The target is a LytTR family transcriptional regulator from Faecalicoccus. Its binding site spans several strands, the neighbouring loops and a few helical residues, including two adjacent arginines.

Target sequence: MKVQIQIEKDCTETQVIIITKALSASIQELASRIEKEPLSVLTGIQDEKHVLIKSEEIFRIYADHGKVWIQTKKGLFQIRKTLYQIEELLDEKQFVRISHSEIISLSKIVNFDLSFNGTICVNCIDGSKSYVSRRYVPKIKEILGM

The starting design is a 71-residue minibinder that meets this site with two helices, chiefly the second.

Starting sequence: NKEAEKAMEILKKEHASAQKIYDKGTEKMEKLVKKYGEEGEKAYQEFDKAFAELMIEFHDKFKEVEKLLNQ

Folding the sequences together gives this model.
Amino acid sequence: MKVQIQIEKDCTETQVIIITKALSASIQELASRIEKEPLSVLTGIQDEKHVLIKSEEIFRIYADHGKVWIQTKKGLFQIRKTLYQIEELLDEKQFVRISHSEIISLSKIVNFDLSFNGTICVNCIDGSKSYVSRRYVPKIKEILGM
Amino acid sequence: NKEAEKAMEILKKEHASAQKIYDKGTEKMEKLVKKYGEEGEKAYQEFDKAFAELMIEFHDKFKEVEKLLNQ
């Protein structure tokens, strides 16, 4: 891959131009990273098979026993990305990090349950409950308009 | 309700102690991540998960005592 940088004094907006023979998946991913566009599909692994998972199917993404898991209605899939990498790829309007070990889908939340002492739990449509760790509470309060 | 007020006081004290342990633990985990990379990150995530389970228990107890205080 050849990279060229041109400096234009009267430039009003920085541009990236990709010149290629054909549009490939790798070129599309590069363009997405440059534009900071969230991905709508992730690749999960189940029984050594690769499965495309739509973001709207995801309940949560969490770390457990050294692996990262995607929980959906259809089951549990492993993903070979860190939570940090996944957080950067997903739409922050649809997903929120609630702890060092968990990302949750906003559309799958029934409610946020707040205590007088400032603890916050998240009740999900699958009946599960998750804890918002203290460092992530300010982001949750921002989402709730508090 | 005098019993509920006493229970809340005890819960607040225990919660504050658990929170201090978590804060110290996260500092240690951050050092492990810097020193050991991926293995340190795995340890941090397991620590965080275990703490989250404990904090759900505190949250539930707070909600129970809050109901008694509002009676």
């Amino acid at each position: 891959m050849k990279v060229q940088i041109q400096i234009e004094k009267d430039c009003t907006e920085t541009q990236v131009i990709i010149i290629t023979k054909a549009l490939s998946a790798s070129i599309q991913e590069l363009a997405s990273r440059i534009e900071k566009e969230p991905l709508s599909v992730l690749t999960g692994i189940q029984d050594e098979k690769h499965v495309l998972i739509k973001s709207e199917e995801i309940f949560r993404i969490y770390a457990d026993h050294g692996k990262v898991w995607i929980q959906t209605k259809k089951g549990l899939f492993q993903i070979r990305k860190t939570l940090y990498q996944i957080e950067e790829l997903l739409d922050e309007k649809q997903f929120v990090r609630i702890s060092h070990s968990e990302i949750i889908s906003l559309s799958k939340i029934v409610n946020f349950d707040l205590s007088f002492n400032g603890t916050i739990c998240v009740n999900c449509i699958d009946g599960s409950k998750s804890y918002v760790s203290r460092r992530y509470v300010p982001k949750i309060k921002e989402i709730l308009g508090m | 309700n005098k019993e509920a007020e006493k229970a809340m006081e005890i819960l607040k004290k225990e919660h504050a102690s658990a929170q201090k342990i978590y804060d110290k633990g996260t500092e240690k985990m951050e050092k492990l991540v810097k020193k050991y990379g991926e293995e340190g990150e795995k340890a941090y995530q397991e620590f965080d998960k275990a703490f989250a389970e404990l904090m759900i228990e505190f949250h539930d107890k707070f909600k129970e005592v809050e109901k008694l205080l509002n009676q």

Each variant carries substitutions in the template, meaning the best binder so far. All structures and outcomes here come from computational predictions of the interface, not from measurements.

## Variant 1

The predicted binding call for lysine 12 to arginine with asparagine 70 to aspartate is essentially no change. On helix 1, Arg12 hydrogen bonds to target Asn117, where lysine only rested against it. Asp70 gives up a marginal touch on target Phe116. Small gains and losses nearby appear to cancel, and the starting design remains the template.

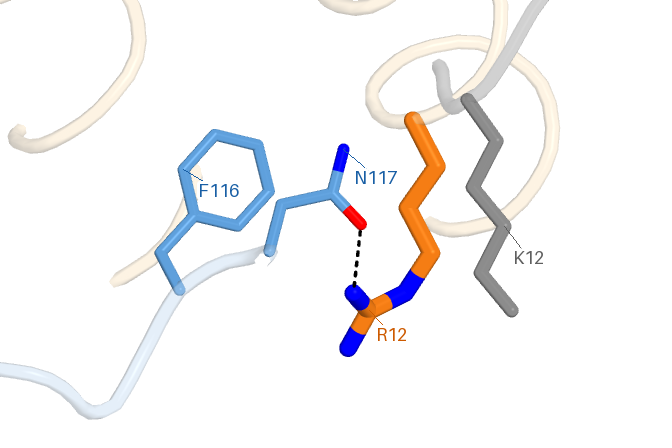
Lysine 12 to arginine beside target Phe116 and Asn117, with the old side chain gray, the new one orange and target residues blue. In every panel, a dashed line is a polar contact in that particular model; the discussion ignores those that don't recur across predictions.

## Variant 2

Our model estimates that methionine 55 to valine with aspartate 60 to proline greatly diminishes binding. In the template, Met55 lies against target Tyr131 and Asp60 forms a salt bridge with target Lys129. The variant cannot be placed reliably on the target. Proline lacks the backbone hydrogen that a helix uses for bonding, so disruption of helix 2 is a plausible cause.

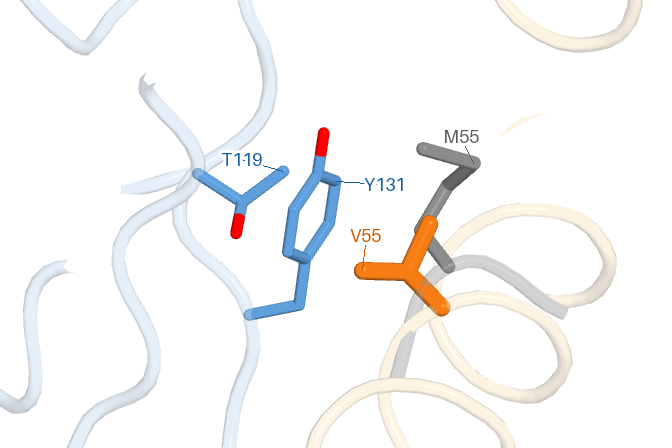
Methionine 55 to valine near target Thr119 and Tyr131.

## Variant 3

Against the target, isoleucine 56 to lysine with histidine 59 to aspartate makes for a far worse predicted binder. His59 hydrogen bonds to target Asp113 and Thr119 and nestles among the surrounding strand residues. Asp59 trades all this for a salt bridge with target Lys129, while Lys56 loses isoleucine's contact with target Tyr131. The new charge pair seems a poor replacement for a close fit.

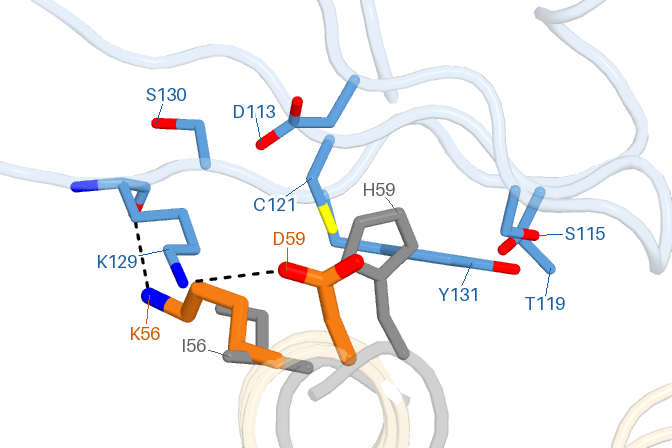
Isoleucine 56 to lysine and histidine 59 to aspartate among target Asp113, Thr119, Lys129 and Tyr131.

## Variant 4

The model says glutamate 30 to arginine with tyrosine 44 to valine weakens the interface. Glu30 pairs with target Arg135, whereas Arg30 sets two positive charges side by side. The short Val44 scarcely reaches target His100, and binder Glu41 loses hold of that residue too. Both repulsion and lost packing probably contribute.

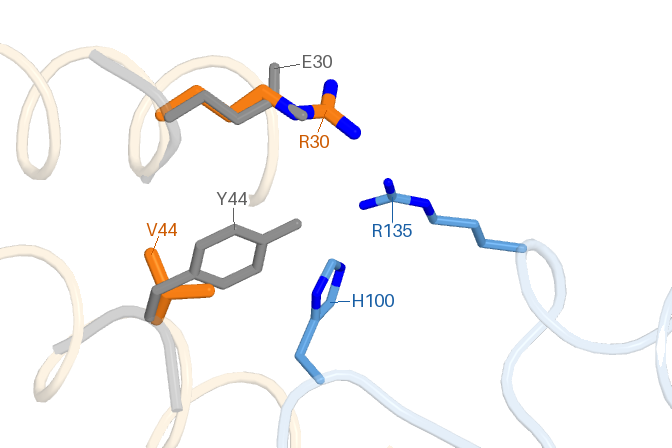
Glutamate 30 to arginine and tyrosine 44 to valine near target His100 and Arg135.

## Variant 5

For methionine 55 to phenylalanine with histidine 59 to aspartate, the computed binding call is a loss. Phe55 preserves the contact with target Tyr131. Asp59 again pairs with target Lys129, but lacks histidine's hydrogen bonds and sits near the similarly charged target Asp113, making it the likelier cause.

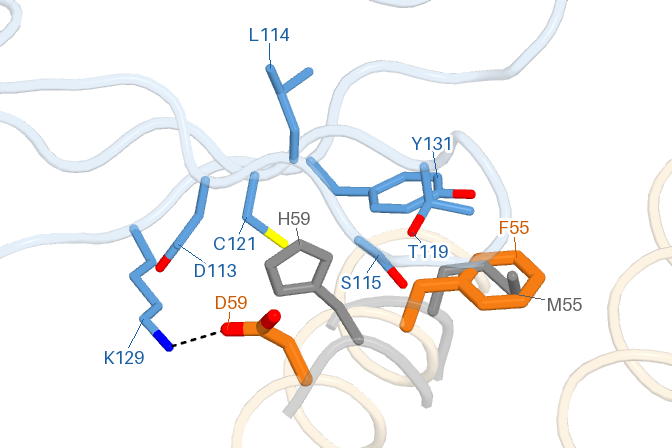
Methionine 55 to phenylalanine and histidine 59 to aspartate beside target Asp113, Lys129 and Tyr131.

## Variant 6

We estimate from the model that alanine 43 to leucine with glutamate 46 to aspartate boosts binding. Glu46 only grazes the target loop at His65 and Gly66. The shorter Asp46 hydrogen bonds to the backbone of target His65, despite approaching the negative charge of target Asp64, and binder Lys49 gains contact with target Tyr62.

Leu43 makes no lasting target contact, though it could help indirectly, so the credit cannot be divided. Both substitutions enter the template.

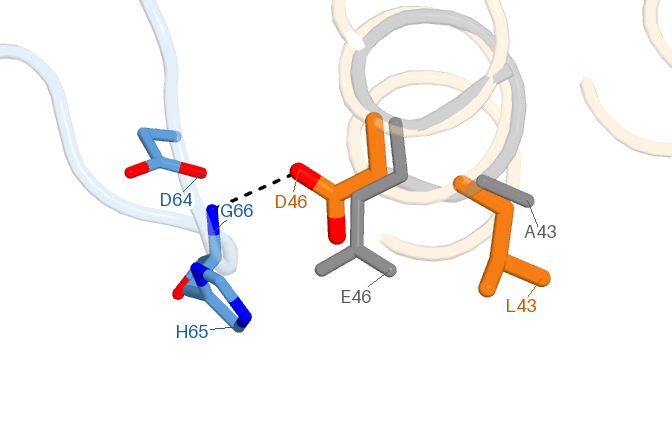
Alanine 43 to leucine and glutamate 46 to aspartate, shown with target Asp64, His65 and Gly66.

## Variant 7

Glutamine 19 to serine with aspartate 46 to glutamate is predicted to make a worse binder than the new template. Serine retains little of glutamine's contact with target Arg134. Glu46 keeps the backbone bond to target His65, but binder Lys49 leaves target Tyr62. Lost packing at either place could account for the decline.

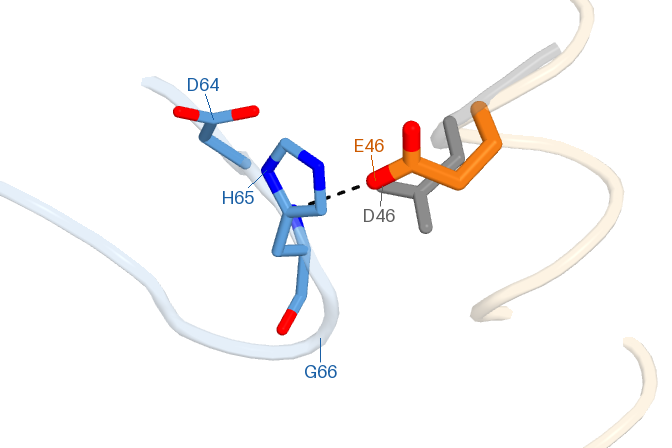
Aspartate 46 to glutamate beside target Asp64, His65 and Gly66.

## Variant 8

In the model, aspartate 46 to glutamate with methionine 55 to isoleucine weakens the interface. Both new residues keep their predecessors' contacts, Glu46 with target His65 and Ile55 with target Tyr131, so these explain little. Binder Lys49 again parts from target Tyr62, suggesting that the shorter acid at position 46 helps its neighbour settle.

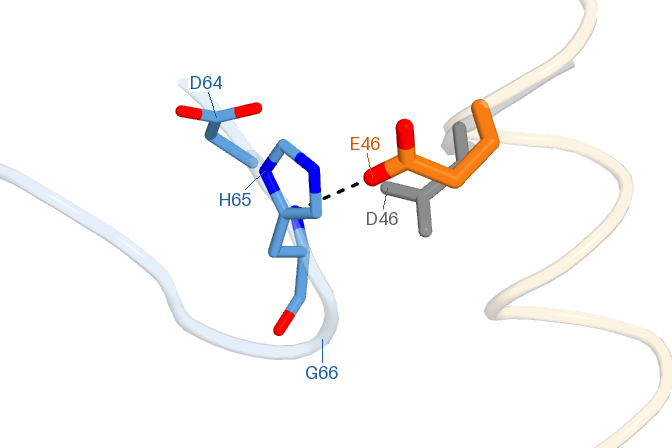
Aspartate 46 to glutamate at the target's Asp64, His65 and Gly66.

## Variant 9

The predicted call for lysine 49 to serine with glutamate 66 to isoleucine is a loss of binding. The long Lys49 lies along target Tyr62 and Asp64, whereas serine merely brushes target Ser101. Glu66 hydrogen bonds to the backbone of target Phe116, which an isoleucine side chain cannot do. Helix 2 thus gives up contacts at two separate places.

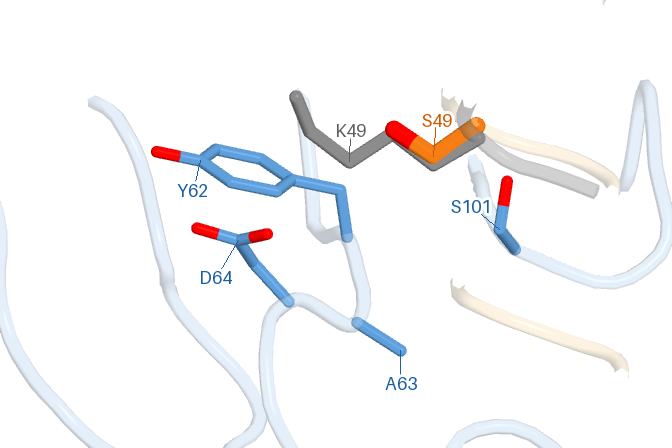
Lysine 49 to serine near target Tyr62, Asp64 and Ser101.

## Variant 10

Our model estimates that aspartate 46 to glutamine with aspartate 48 to histidine sharply diminishes binding. Asp48 hydrogen bonds to the target's Ser99 and Ser101 side chains and to its backbone at His100 and Ser101. A compact carboxylate suits such a cluster of donors. His48 loses this network and bonds to target Ser133 instead. Gln46 also loses the bond to target His65, so the damage may be shared.

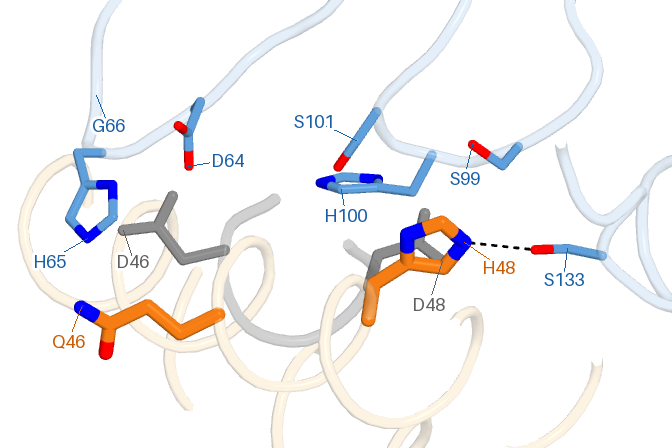
Aspartate 46 to glutamine and aspartate 48 to histidine among target His65, Ser99, Ser101 and Ser133.

## Variant 11

Against the target, histidine 59 to isoleucine with phenylalanine 62 to asparagine makes for a worse modelled binder. Ile59 touches only target Cys121 and forms none of histidine's hydrogen bonds. Binder residue 62 shifts from target Asn117 to Phe116. Although both changes may matter, hydrophobic bulk alone seems insufficient at position 59.

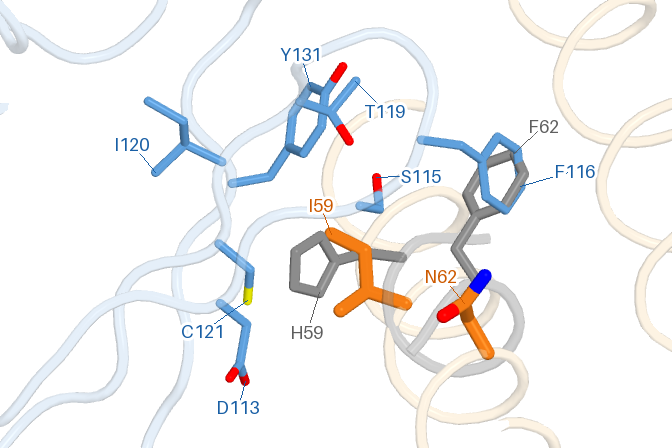
Histidine 59 to isoleucine and phenylalanine 62 to asparagine near target Asp113, Phe116, Thr119 and Cys121.

## Variant 12

The model says glutamine 45 to lysine with alanine 52 to leucine severely weakens the interface. Lys45 keeps contact with target Ala63 and adds target Leu83 and His100, while Leu52 still meets target Tyr131. Elsewhere, binder His15 loses a hydrogen bond to target Asn117, and binder Glu41 its packing against target His100. These contacts do not readily explain so large a drop; the larger side chains may crowd a close fit.

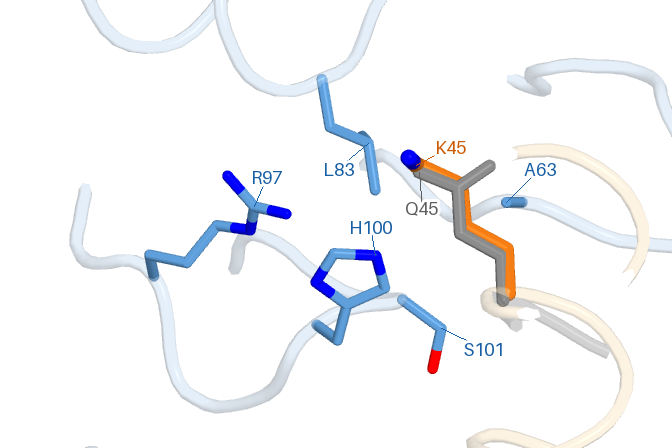
Glutamine 45 to lysine among target Ala63, Leu83, Arg97 and His100.

## Variant 13

The computed binding call for histidine 59 to aspartate with lysine 63 to alanine is a loss. In the template both residues engage target Asp113, His59 by hydrogen bonding and Lys63 by a salt bridge. Ala63 falls out of contact, and Asp59 confronts that acid with another negative charge. Its salt bridge to target Lys129 apparently cannot compensate.

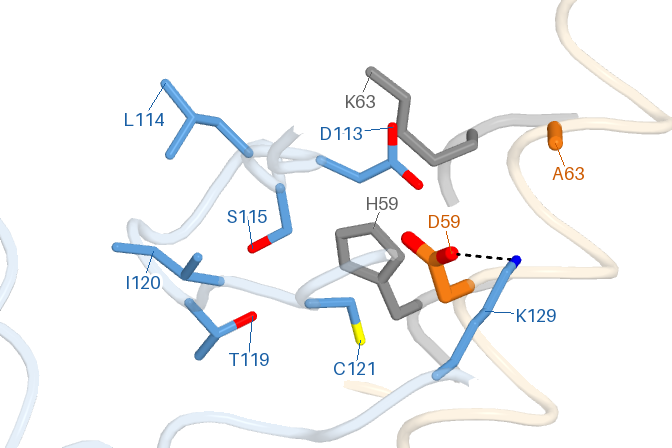
Histidine 59 to aspartate and lysine 63 to alanine beside target Asp113, Leu114 and Lys129.

## Variant 14

By our model's estimate, glutamine 19 to glutamate with methionine 29 to phenylalanine boosts binding. Glutamate has nearly the shape of glutamine, so Glu19 keeps the packing against target Arg134 while adding a salt bridge. Binder Lys12 also gains contact with target Asn117. The charge pair is the likeliest explanation, although Phe29, which has no persistent target contact, may act within the binder. Both substitutions join the template.

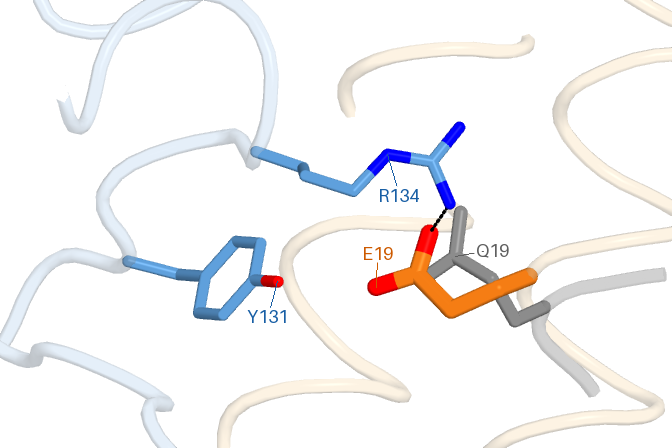
Glutamine 19 to glutamate near target Tyr131 and Arg134.

## Variant 15

Glutamine 45 to lysine with histidine 59 to aspartate is expected to make a far worse binder. Gln45 rests on target Ala63, and His59 bonds to target Asp113 and Thr119. With both replaced, no dependable bound structure emerges, so new contacts cannot be read. Each substitution has already appeared in a weaker variant.

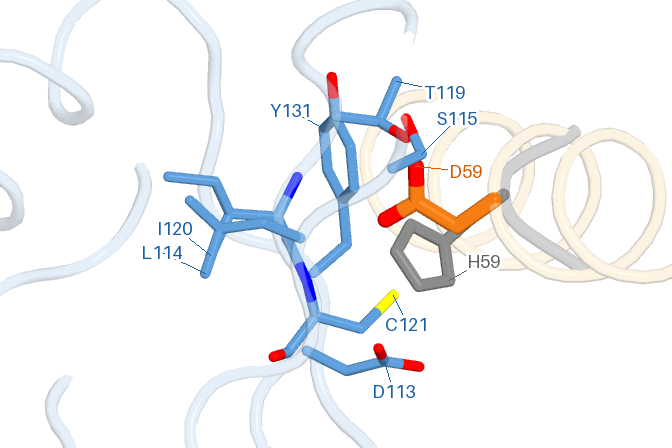
Histidine 59 to aspartate, with the variant laid onto the template's pose, near target Asp113, Thr119 and Cys121.

## Variant 16

According to the model, aspartate 23 to glutamate with glutamine 45 to glutamate weakens the interface. The longer Glu23 switches its salt bridge from target Arg134 to Arg135. Glu45 adds a hydrogen bond to the backbone of target Leu83, while binder Lys49 loses target Tyr62. The lost contacts, or the cost of drawing a charge out of water, may outweigh the new bond.

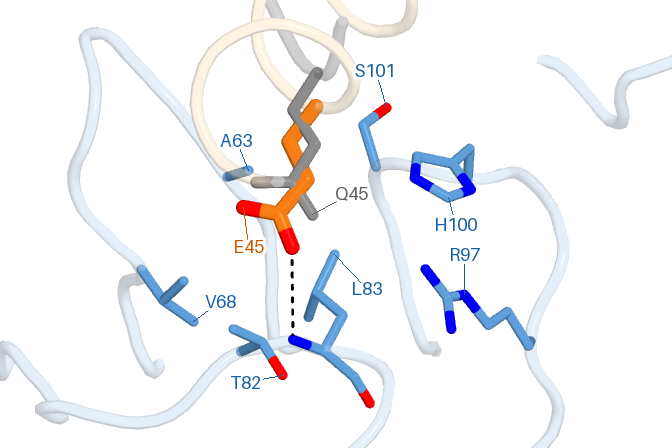
Glutamine 45 to glutamate among target Ala63, Leu83 and His100.

## Variant 17

For tyrosine 22 to histidine with phenylalanine 62 to tryptophan, the predicted binding call is a loss. His22 drops a faint contact with target Ser133. The bulkier Trp62 leans on target Phe116 instead of target Asn117 and Thr119. Helix 1 gains contacts, but Ile56 and His59 on helix 2 lose some. Much the same shift is harmless in variant 1, so the relocated ring is the more plausible cause.

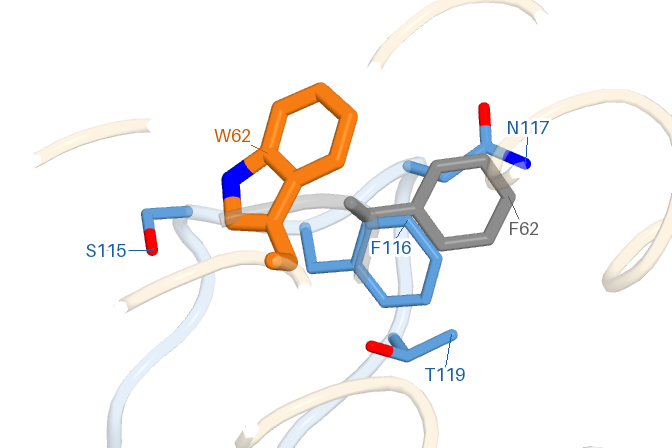
Phenylalanine 62 to tryptophan beside target Phe116, Asn117 and Thr119.

## Variant 18

Our model estimates that tyrosine 44 to glutamine with aspartate 48 to tyrosine greatly diminishes binding. Gln44 loses contact with target His100. Tyr48 rests against that histidine but makes none of aspartate's hydrogen bonds, and binder Glu41 loses its own bond there. As in variant 10, a ring seems unable to stand in for the small carboxylate.

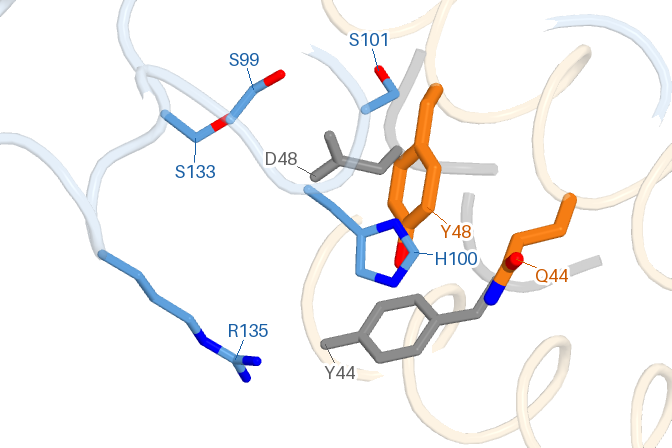
Tyrosine 44 to glutamine and aspartate 48 to tyrosine near target Ser99, His100 and Ser101.

## The resulting design

The best design is variant 14, predicted to bind far better than the start and with a confidently modelled interface. It carries glutamine 19 to glutamate, methionine 29 to phenylalanine, alanine 43 to leucine and glutamate 46 to aspartate.

Final sequence: NKEAEKAMEILKKEHASAEKIYDKGTEKFEKLVKKYGEEGEKLYQDFDKAFAELMIEFHDKFKEVEKLLNQ

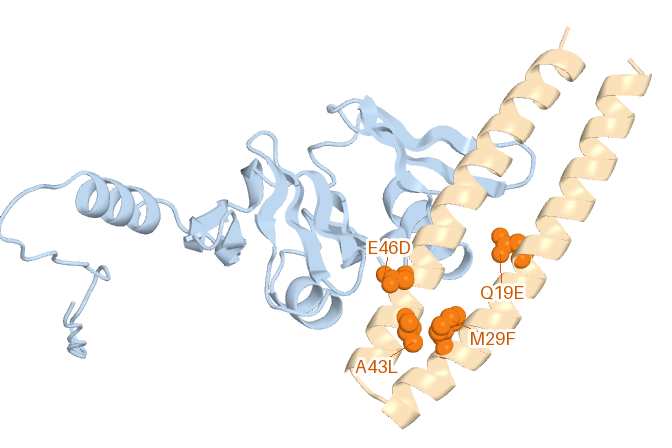
The final complex, with the target pale blue, the binder pale orange and side chains that differ from the start as orange spheres.

Because the substitutions come in pairs, preferences at single positions are inferences. The predictions favor two polar anchors on binder helix 2: a small carboxylate, Asp48, for the target's Ser99 to Ser101 segment, and a hydrogen-bonding ring, His59, for target Asp113 and Thr119. Around them they favor the short Asp46 at target His65, the long Lys49 across target Tyr62, and Glu66 at the backbone of target Phe116.

The favored charges complement the target's: binder Glu19 and Asp23 face target Arg134, binder Asp60 faces target Lys129, and binder Lys63 faces target Asp113. Packing comes from binder Tyr44 on target His100, binder Gln45 on target Ala63, binder Ala52, Met55 and Ile56 around target Tyr131, and binder Phe62 against target Asn117 and Thr119.

On the binder, the predictions argue against rings at position 48, aspartate or isoleucine at 59, either charge at 45, a positive charge at 30 and proline within helix 2. Above all, they favor keeping both hydrogen-bond networks intact and making small adjustments of length or charge around them.